# Tuning a minibinder against a sigma factor domain protein

The target is an RNA polymerase sigma factor 70 region 4 type 2 domain-containing protein from Mycobacteriales.

Target sequence: MSDDSAAQRERALRALPLPYSLALRLRDAGVTPDAICEYLDIDVSALAGLYRIAEAKLAAAQERPVKPSDQDAEL

Starting binder sequence: PSEKAKYFGFKSEKELKDFEKKAKKDIKKQIKAYKKAKGNGEKSEEYKKAIDTALKILKKRGKTKAEKRLAAMFLVDIIEEFKKIANQ

A model of the two together, with the target as the first chain:
Amino acid sequence: MSDDSAAQRERALRALPLPYSLALRLRDAGVTPDAICEYLDIDVSALAGLYRIAEAKLAAAQERPVKPSDQDAEL
Amino acid sequence: PSEKAKYFGFKSEKELKDFEKKAKKDIKKQIKAYKKAKGNGEKSEEYKKAIDTALKILKKRGKTKAEKRLAAMFLVDIIEEFKKIANQ
């Protein structure tokens, strides 16, 4: 909604694994479900589950302060 | 192969570069065409047609799993460019 929220969303999308971020970006751009599945090479039955996971990961990334990390947290 | 080639699933850097070159030519052509046809905003028929045309071109070009994945990134990119044009 606000420009600050859009920037936070963009940063969170960049942190998501490729299939999740692409699915959300294509949906937000208005691409049809059939075309999204073709670009991602998944079955249409998998798309709803992919969205649920992607949205959960996006929400988590937006709520936490972001720090540079590749795979694991530093210990 | 590069990290980008591995990430999308290309067998070699050459396959990645060849696909990128062709896809970038398609995208440049479509952006130029939309600039000429520019409609008023994102609800215009010109905008909707531009998205549909880009979608068809990139679907046709992406044959392998890796190509389809990279084509999806190009589709996101070109739609963002169309939005910039439509709103200027």

Every structure and binding outcome here comes from computational prediction, not from measurement.

## 1. p.Ile79Phe

With p.Ile79Phe, predicted binding suffers. Ile79, on the binder's fourth helix, rests against target Ala29, whereas the mutant cannot be placed reliably on the target. An aromatic ring may be too bulky here. The starting design remains the template, meaning the best design so far and the basis for the next mutant.

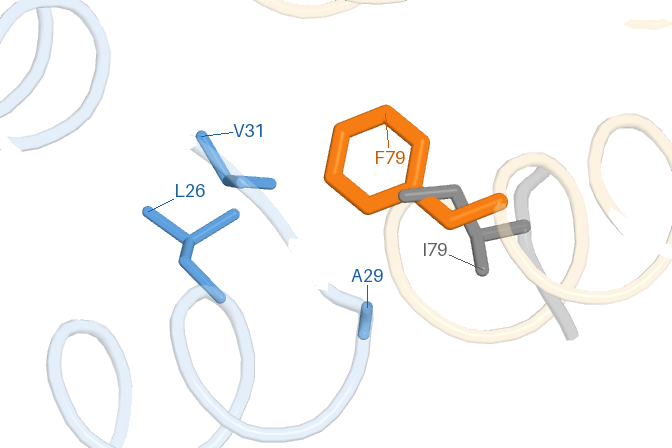
p.Ile79Phe near target Leu26, Ala29 and Val31, with the old side chain gray, the new one orange and target residues blue. In every panel, a dashed line is a polar contact in that particular model; the text counts only contacts that most of the models share.

## 2. p.Lys83Tyr

Benchmarked against the template, p.Lys83Tyr ranks lower for predicted binding. Binder Lys83, a turn further along helix 4, only grazes target Asp28 and Ala29, yet the mutant has no dependable bound position. Losing a positive charge near that aspartate may matter, though such faint contacts explain little. Lysine stays.

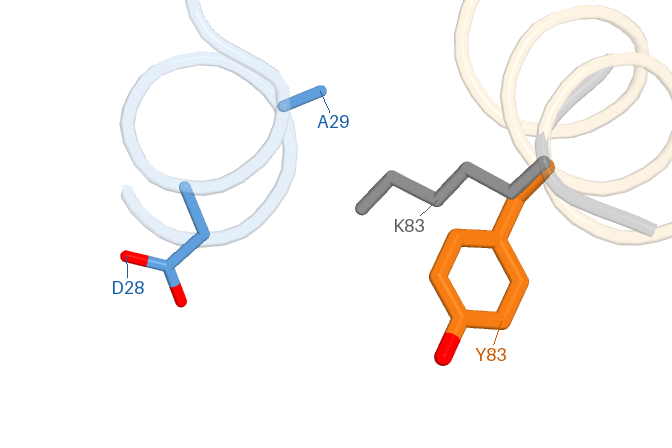
p.Lys83Tyr overlaid on the template's pose, beside target Asp28 and Ala29.

## 3. p.Leu55Asn/p.Leu58Met

If we introduce p.Leu55Asn/p.Leu58Met, we see tighter predicted binding. On binder helix 3, Leu55 lies against target Ala35 and Tyr39. Asparagine gives up that packing, keeps the backbone hydrogen bond to Tyr39 and adds a hydrogen bond to the same residue. Binder Met58 settles against this tyrosine, which Leu58 hardly reaches, while binder Leu75 loses contact with target Leu26.

Tyrosine offers both a polar hydroxyl and a broad ring, so either mutation could account for the gain. Both enter the template.

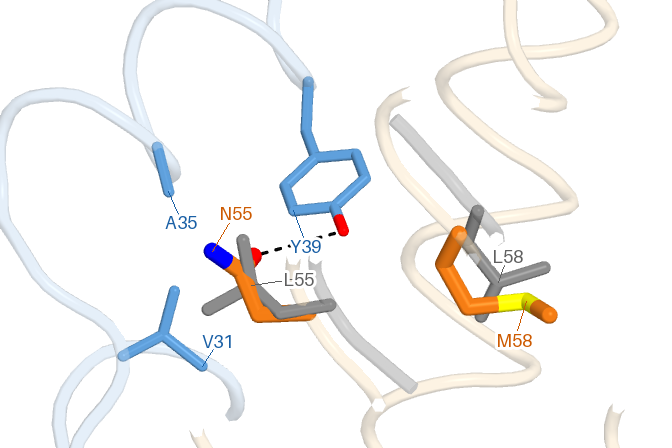
p.Leu55Asn/p.Leu58Met with target Val31, Ala35 and Tyr39.

## 4. p.Lys59Leu/p.Met73Gln

The pair p.Lys59Leu/p.Met73Gln leaves the binder about equally potent in predicted binding. On helix 3, Leu59 trades lysine's salt bridge to target Glu38 and backbone hydrogen bond to target Tyr39 for wider packing across Ala35, Glu38 and Tyr39. On helix 4, Gln73 touches target Leu22 as methionine does, and contact with target Leu26 passes from binder Ala72 to Leu75. Gains and losses may cancel, and the template is unchanged.

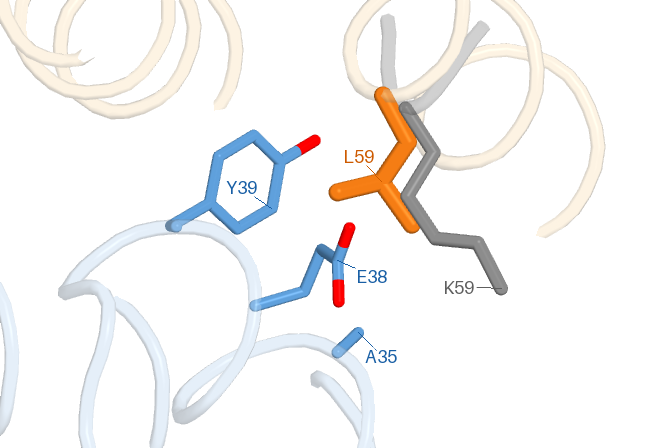
p.Lys59Leu facing target Ala35, Glu38 and Tyr39.

## 5. p.Met73Asp/p.Val76Arg

With p.Met73Asp/p.Val76Arg, modelled binding suffers badly. Binder Met73 normally covers target Leu22, and binder Val76 meets target Arg25 and Leu26. The mutant yields no convincing complex. Burying charges against leucines is probably costly, and the new arginine may repel Arg25, but the effects cannot be separated. Neither is kept.

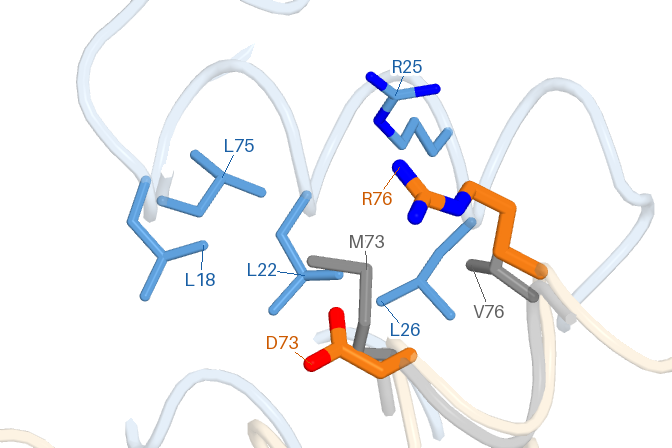
p.Met73Asp/p.Val76Arg overlaid on the template's pose, near target Leu22, Arg25 and Leu26.

## 6. p.Tyr7Phe/p.Met73Trp

Compared with the template, p.Tyr7Phe/p.Met73Trp ranks lower for computed binding. Phe7, on binder helix 1, retains tyrosine's contact with target Leu18. Trp73 reaches beyond target Leu22 to the target's Leu18, Ser21, Arg25 and Leu75, and binder Asp77 gains a salt bridge to that arginine.

However, target Tyr39 loses its packing with binder Met58 and its backbone hydrogen bond with binder Lys59. Extra contact on one patch seems to come at the expense of another, and the pair is dropped.

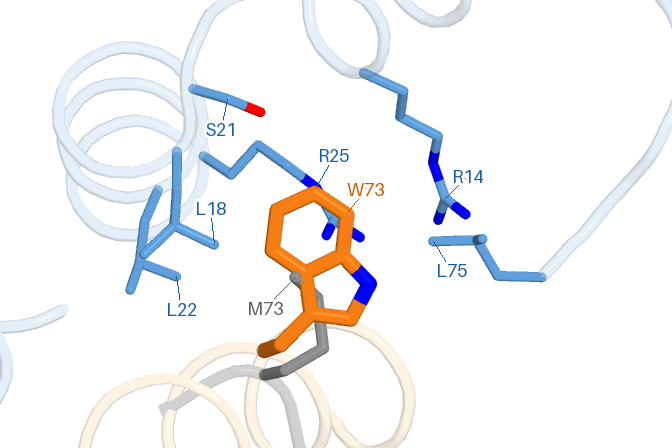
p.Met73Trp among target Leu18, Ser21, Leu22, Arg25 and Leu75.

## 7. p.Tyr7Phe/p.Ala71Ile

Introduce p.Tyr7Phe/p.Ala71Ile, and the prediction is much looser binding. In the template, Tyr7 leans on target Leu18, and Ala71, on helix 4, just brushes target Tyr39. No trustworthy arrangement emerges for the mutant. Phe7 still reaches Leu18 in the previous mutant, which makes crowding by isoleucine plausible but unproven. The template stands.

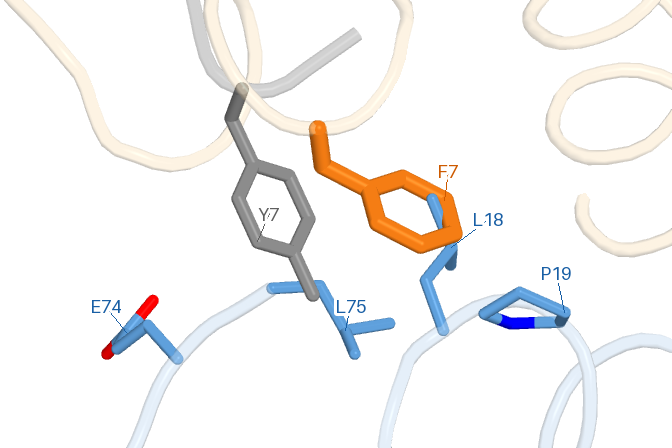
p.Tyr7Phe overlaid on the template's pose, near target Leu18 and Pro19.

## 8. p.Phe8Gly/p.Lys68Tyr

The combination p.Phe8Gly/p.Lys68Tyr is predicted to render the binder far less potent at binding. Binder Phe8, on helix 1, sits against target Leu18, and binder Lys68, on helix 4, against target Tyr39. The mutant's placement is uncertain. Glycine removes a hydrophobic ring and tends to loosen helices, while a new tyrosine could crowd Tyr39. Either may be responsible, and both are discarded.

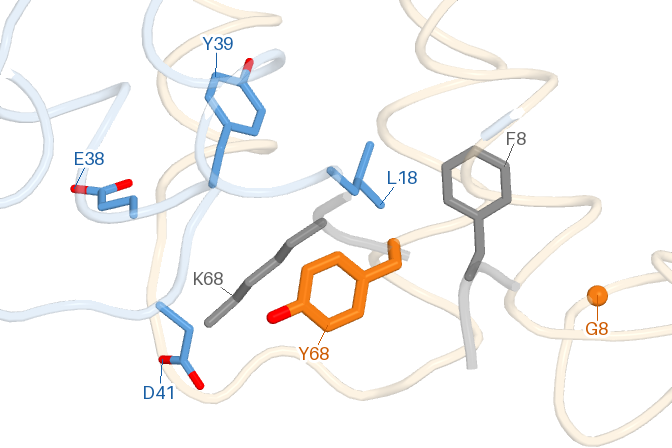
p.Phe8Gly/p.Lys68Tyr overlaid on the template's pose, with target Leu18, Glu38, Tyr39 and Asp41.

## 9. p.Lys59Pro

In the case of p.Lys59Pro, expected binding suffers. Proline still touches target Tyr39 but forfeits lysine's backbone hydrogen bond to it and the salt bridge to target Glu38. Binder Asn55 and Met58 also lose their hold on Tyr39. Proline lacks a backbone amide hydrogen and probably distorts helix 3, which would explain why its neighbours are affected. It is not adopted.

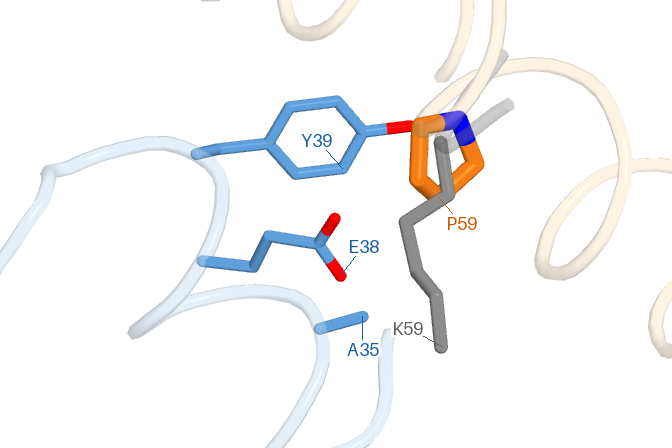
p.Lys59Pro beside target Ala35, Glu38 and Tyr39.

## 10. p.Ala72Tyr

Set against the template, p.Ala72Tyr ranks far lower for predicted binding. The methyl group of binder Ala72, on helix 4, nestles among target Leu22, Leu26 and Tyr39. With tyrosine there, the binder finds no credible fit, suggesting a space too tight for a ring. Alanine stays.

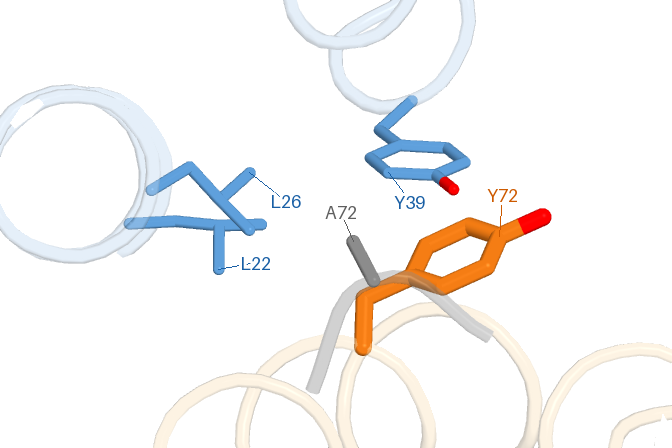
p.Ala72Tyr among target Leu22, Leu26 and Tyr39.

## 11. p.Tyr7Trp

If we introduce p.Tyr7Trp, we see looser modelled binding. The larger ring keeps the contact with target Leu18 and extends to target Pro19, while target Leu26 swaps binder Ala72 for binder Leu75. That swap also occurs in mutant 4 without a net penalty, so the contacts do not clearly explain the decline. The template is retained.

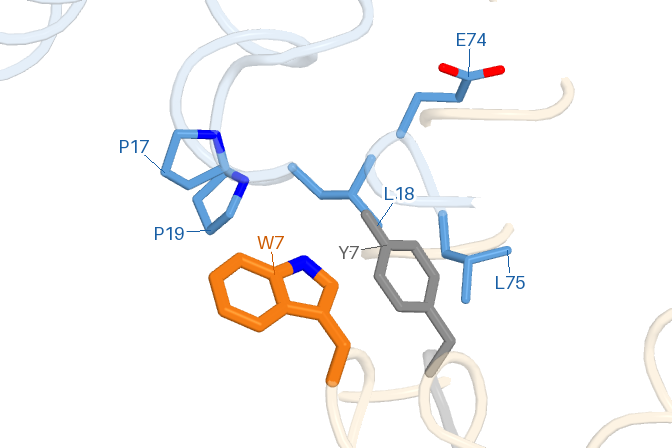
p.Tyr7Trp near target Pro17, Leu18 and Pro19.

## 12. p.Lys59Met/p.Glu80Lys

Together, p.Lys59Met/p.Glu80Lys render the binder more potent in predicted binding. Met59 gives up the salt bridge to target Glu38 but spreads across target Ala35, Glu38 and Tyr39. Unlike the earlier leucine, it also preserves the backbone hydrogen bond to Tyr39.

On helix 4, Glu80 has no lasting target contact, and Lys80 puts a positive charge near target Arg25, which looks unfavorable. Methionine is the easier explanation, but it is not tested alone. Both mutations join the template.

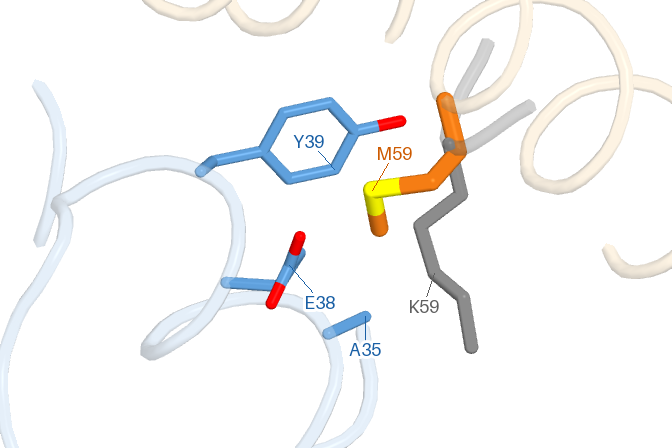
p.Lys59Met alongside target Ala35, Glu38 and Tyr39.

## 13. p.Ala72Met

As for p.Ala72Met, computed binding suffers severely. Binder Ala72 is still enclosed by target Leu22, Leu26 and Tyr39, and replacing it leaves no well-defined complex. Even a flexible hydrophobic chain fares as poorly as the earlier ring, which points to size as the constraint. The template keeps alanine.

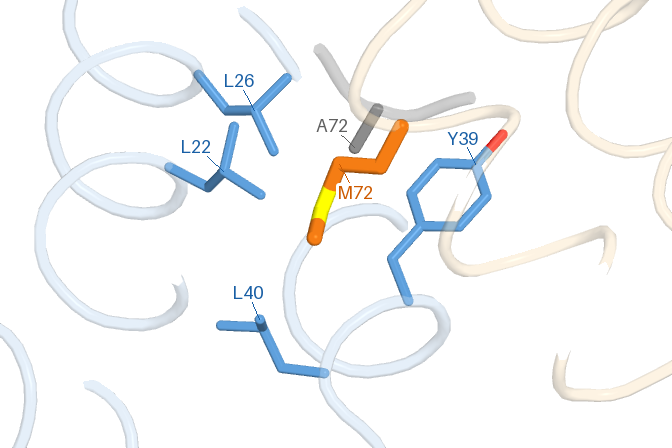
p.Ala72Met with target Leu22, Leu26, Tyr39 and Leu40.

## 14. p.Met59Lys/p.Met73Val

Benchmarked against the template, p.Met59Lys/p.Met73Val ranks lower for modelled binding. Lys59 recovers the salt bridge to target Glu38 but loses packing against target Ala35 and Tyr39. Binder Met73 lies along target Leu22 and Arg25, whereas the shorter valine scarcely reaches Leu22. Reduced packing at either site could explain the result, and both methionines stay.

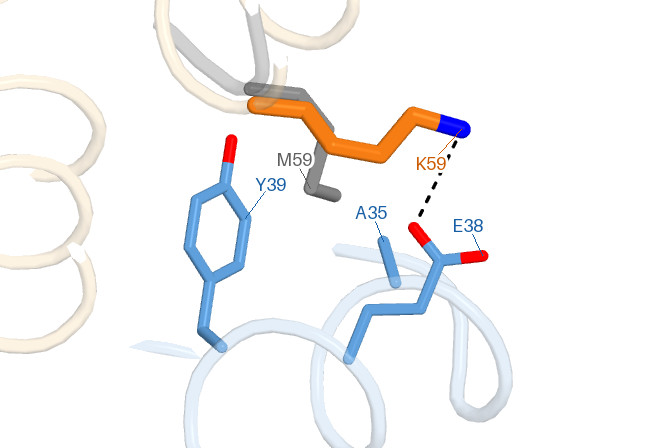
p.Met59Lys opposite target Ala35, Glu38 and Tyr39.

## 15. p.Asn55Asp

Introduce p.Asn55Asp, and looser binding is expected. Aspartate preserves asparagine's hydrogen bonds to target Tyr39, but binder Lys68 slips off that tyrosine. Since the shape hardly changes, the likely culprit is the negative charge, perhaps unwelcome near this acidic stretch of the target. Asparagine remains.

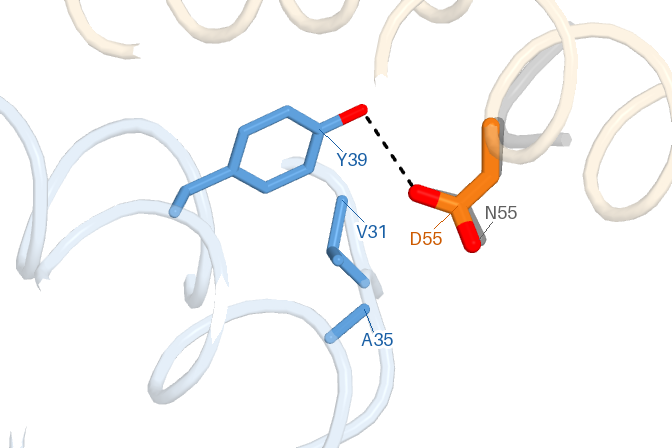
p.Asn55Asp near target Val31, Ala35 and Tyr39.

## 16. p.Tyr7Arg

The mutation p.Tyr7Arg is predicted to render the binder more potent at binding. Arg7 maintains the packing against target Leu18 and adds hydrogen bonds to the backbone of target Arg14 and Leu16. Binder Arg69 also gains contact with target Pro19. Arginine seems well suited here because its long stem can lie along a leucine while its tip donates hydrogen bonds to backbone carbonyls. This mutant becomes the template.

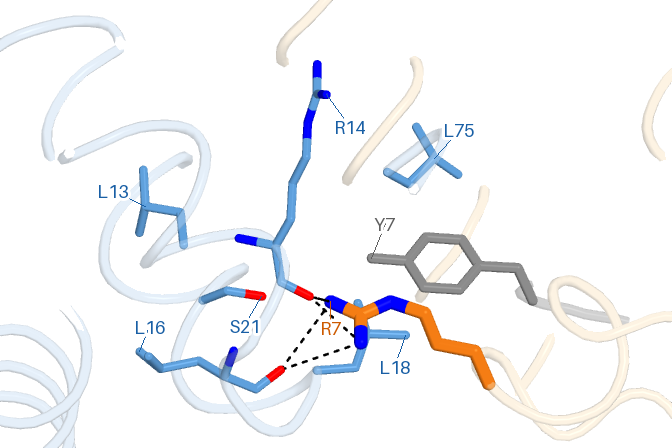
p.Tyr7Arg with target Arg14, Leu16 and Leu18.

## 17. p.Gln30Ala/p.Arg69Gln

With p.Gln30Ala/p.Arg69Gln, predicted binding is essentially unaffected. Binder position 30, on helix 2, makes no persistent target contact with either side chain. On helix 4, Gln69 keeps arginine's contacts with target Leu18 and Leu22 but not Pro19, suggesting that the proline contact is dispensable. Neither mutation is carried forward.

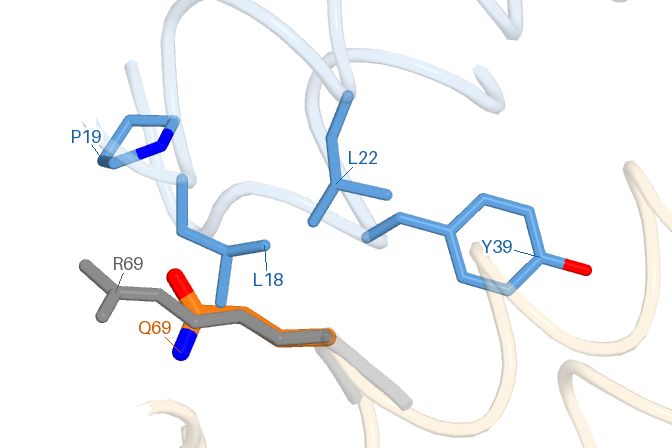
p.Arg69Gln beside target Leu18, Pro19 and Leu22.

## What this target wants from a binder

The best design is mutant 16, which carries p.Tyr7Arg/p.Leu55Asn/p.Leu58Met/p.Lys59Met/p.Glu80Lys and ranks far above the start for predicted binding.

Final sequence: PSEKAKRFGFKSEKELKDFEKKAKKDIKKQIKAYKKAKGNGEKSEEYKKAIDTANKIMMKRGKTKAEKRLAAMFLVDIIKEFKKIANQ

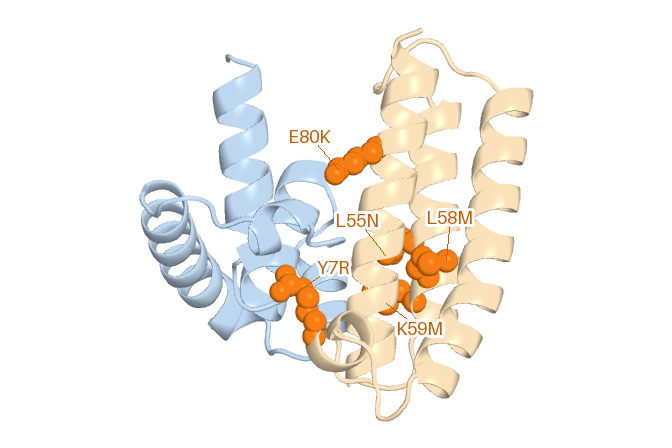
The final complex, with the target pale blue, the binder pale orange and side chains that differ from the start as orange spheres.

The predictions favor surrounding target Tyr39 from binder helix 3, with a neutral hydrogen-bonding side chain at 55 and flexible hydrophobic ones at 58 and 59, although these gains all come from paired mutations. On helix 1, they favor arginine at 7 to reach the target's backbone, with Phe8 retained against target Leu18.

Binder helix 4 carries the rest. The favored pattern is a tiny Ala72 and hydrophobic Met73, Leu75, Val76 and Ile79 along the target surface formed by Leu22, Leu26, Ala29 and Val31, with binder Lys68 against target Glu38 and Tyr39.

The predictions argue against bulk at binder position 72, proline at 59, negative charge at 55, tryptophan at 7 and the aromatic rings tried at 79 and 83. Less certainly, because these mutations come in pairs, they also disfavor charges at 73 and 76, isoleucine at 71, glycine at 8 and tyrosine at 68.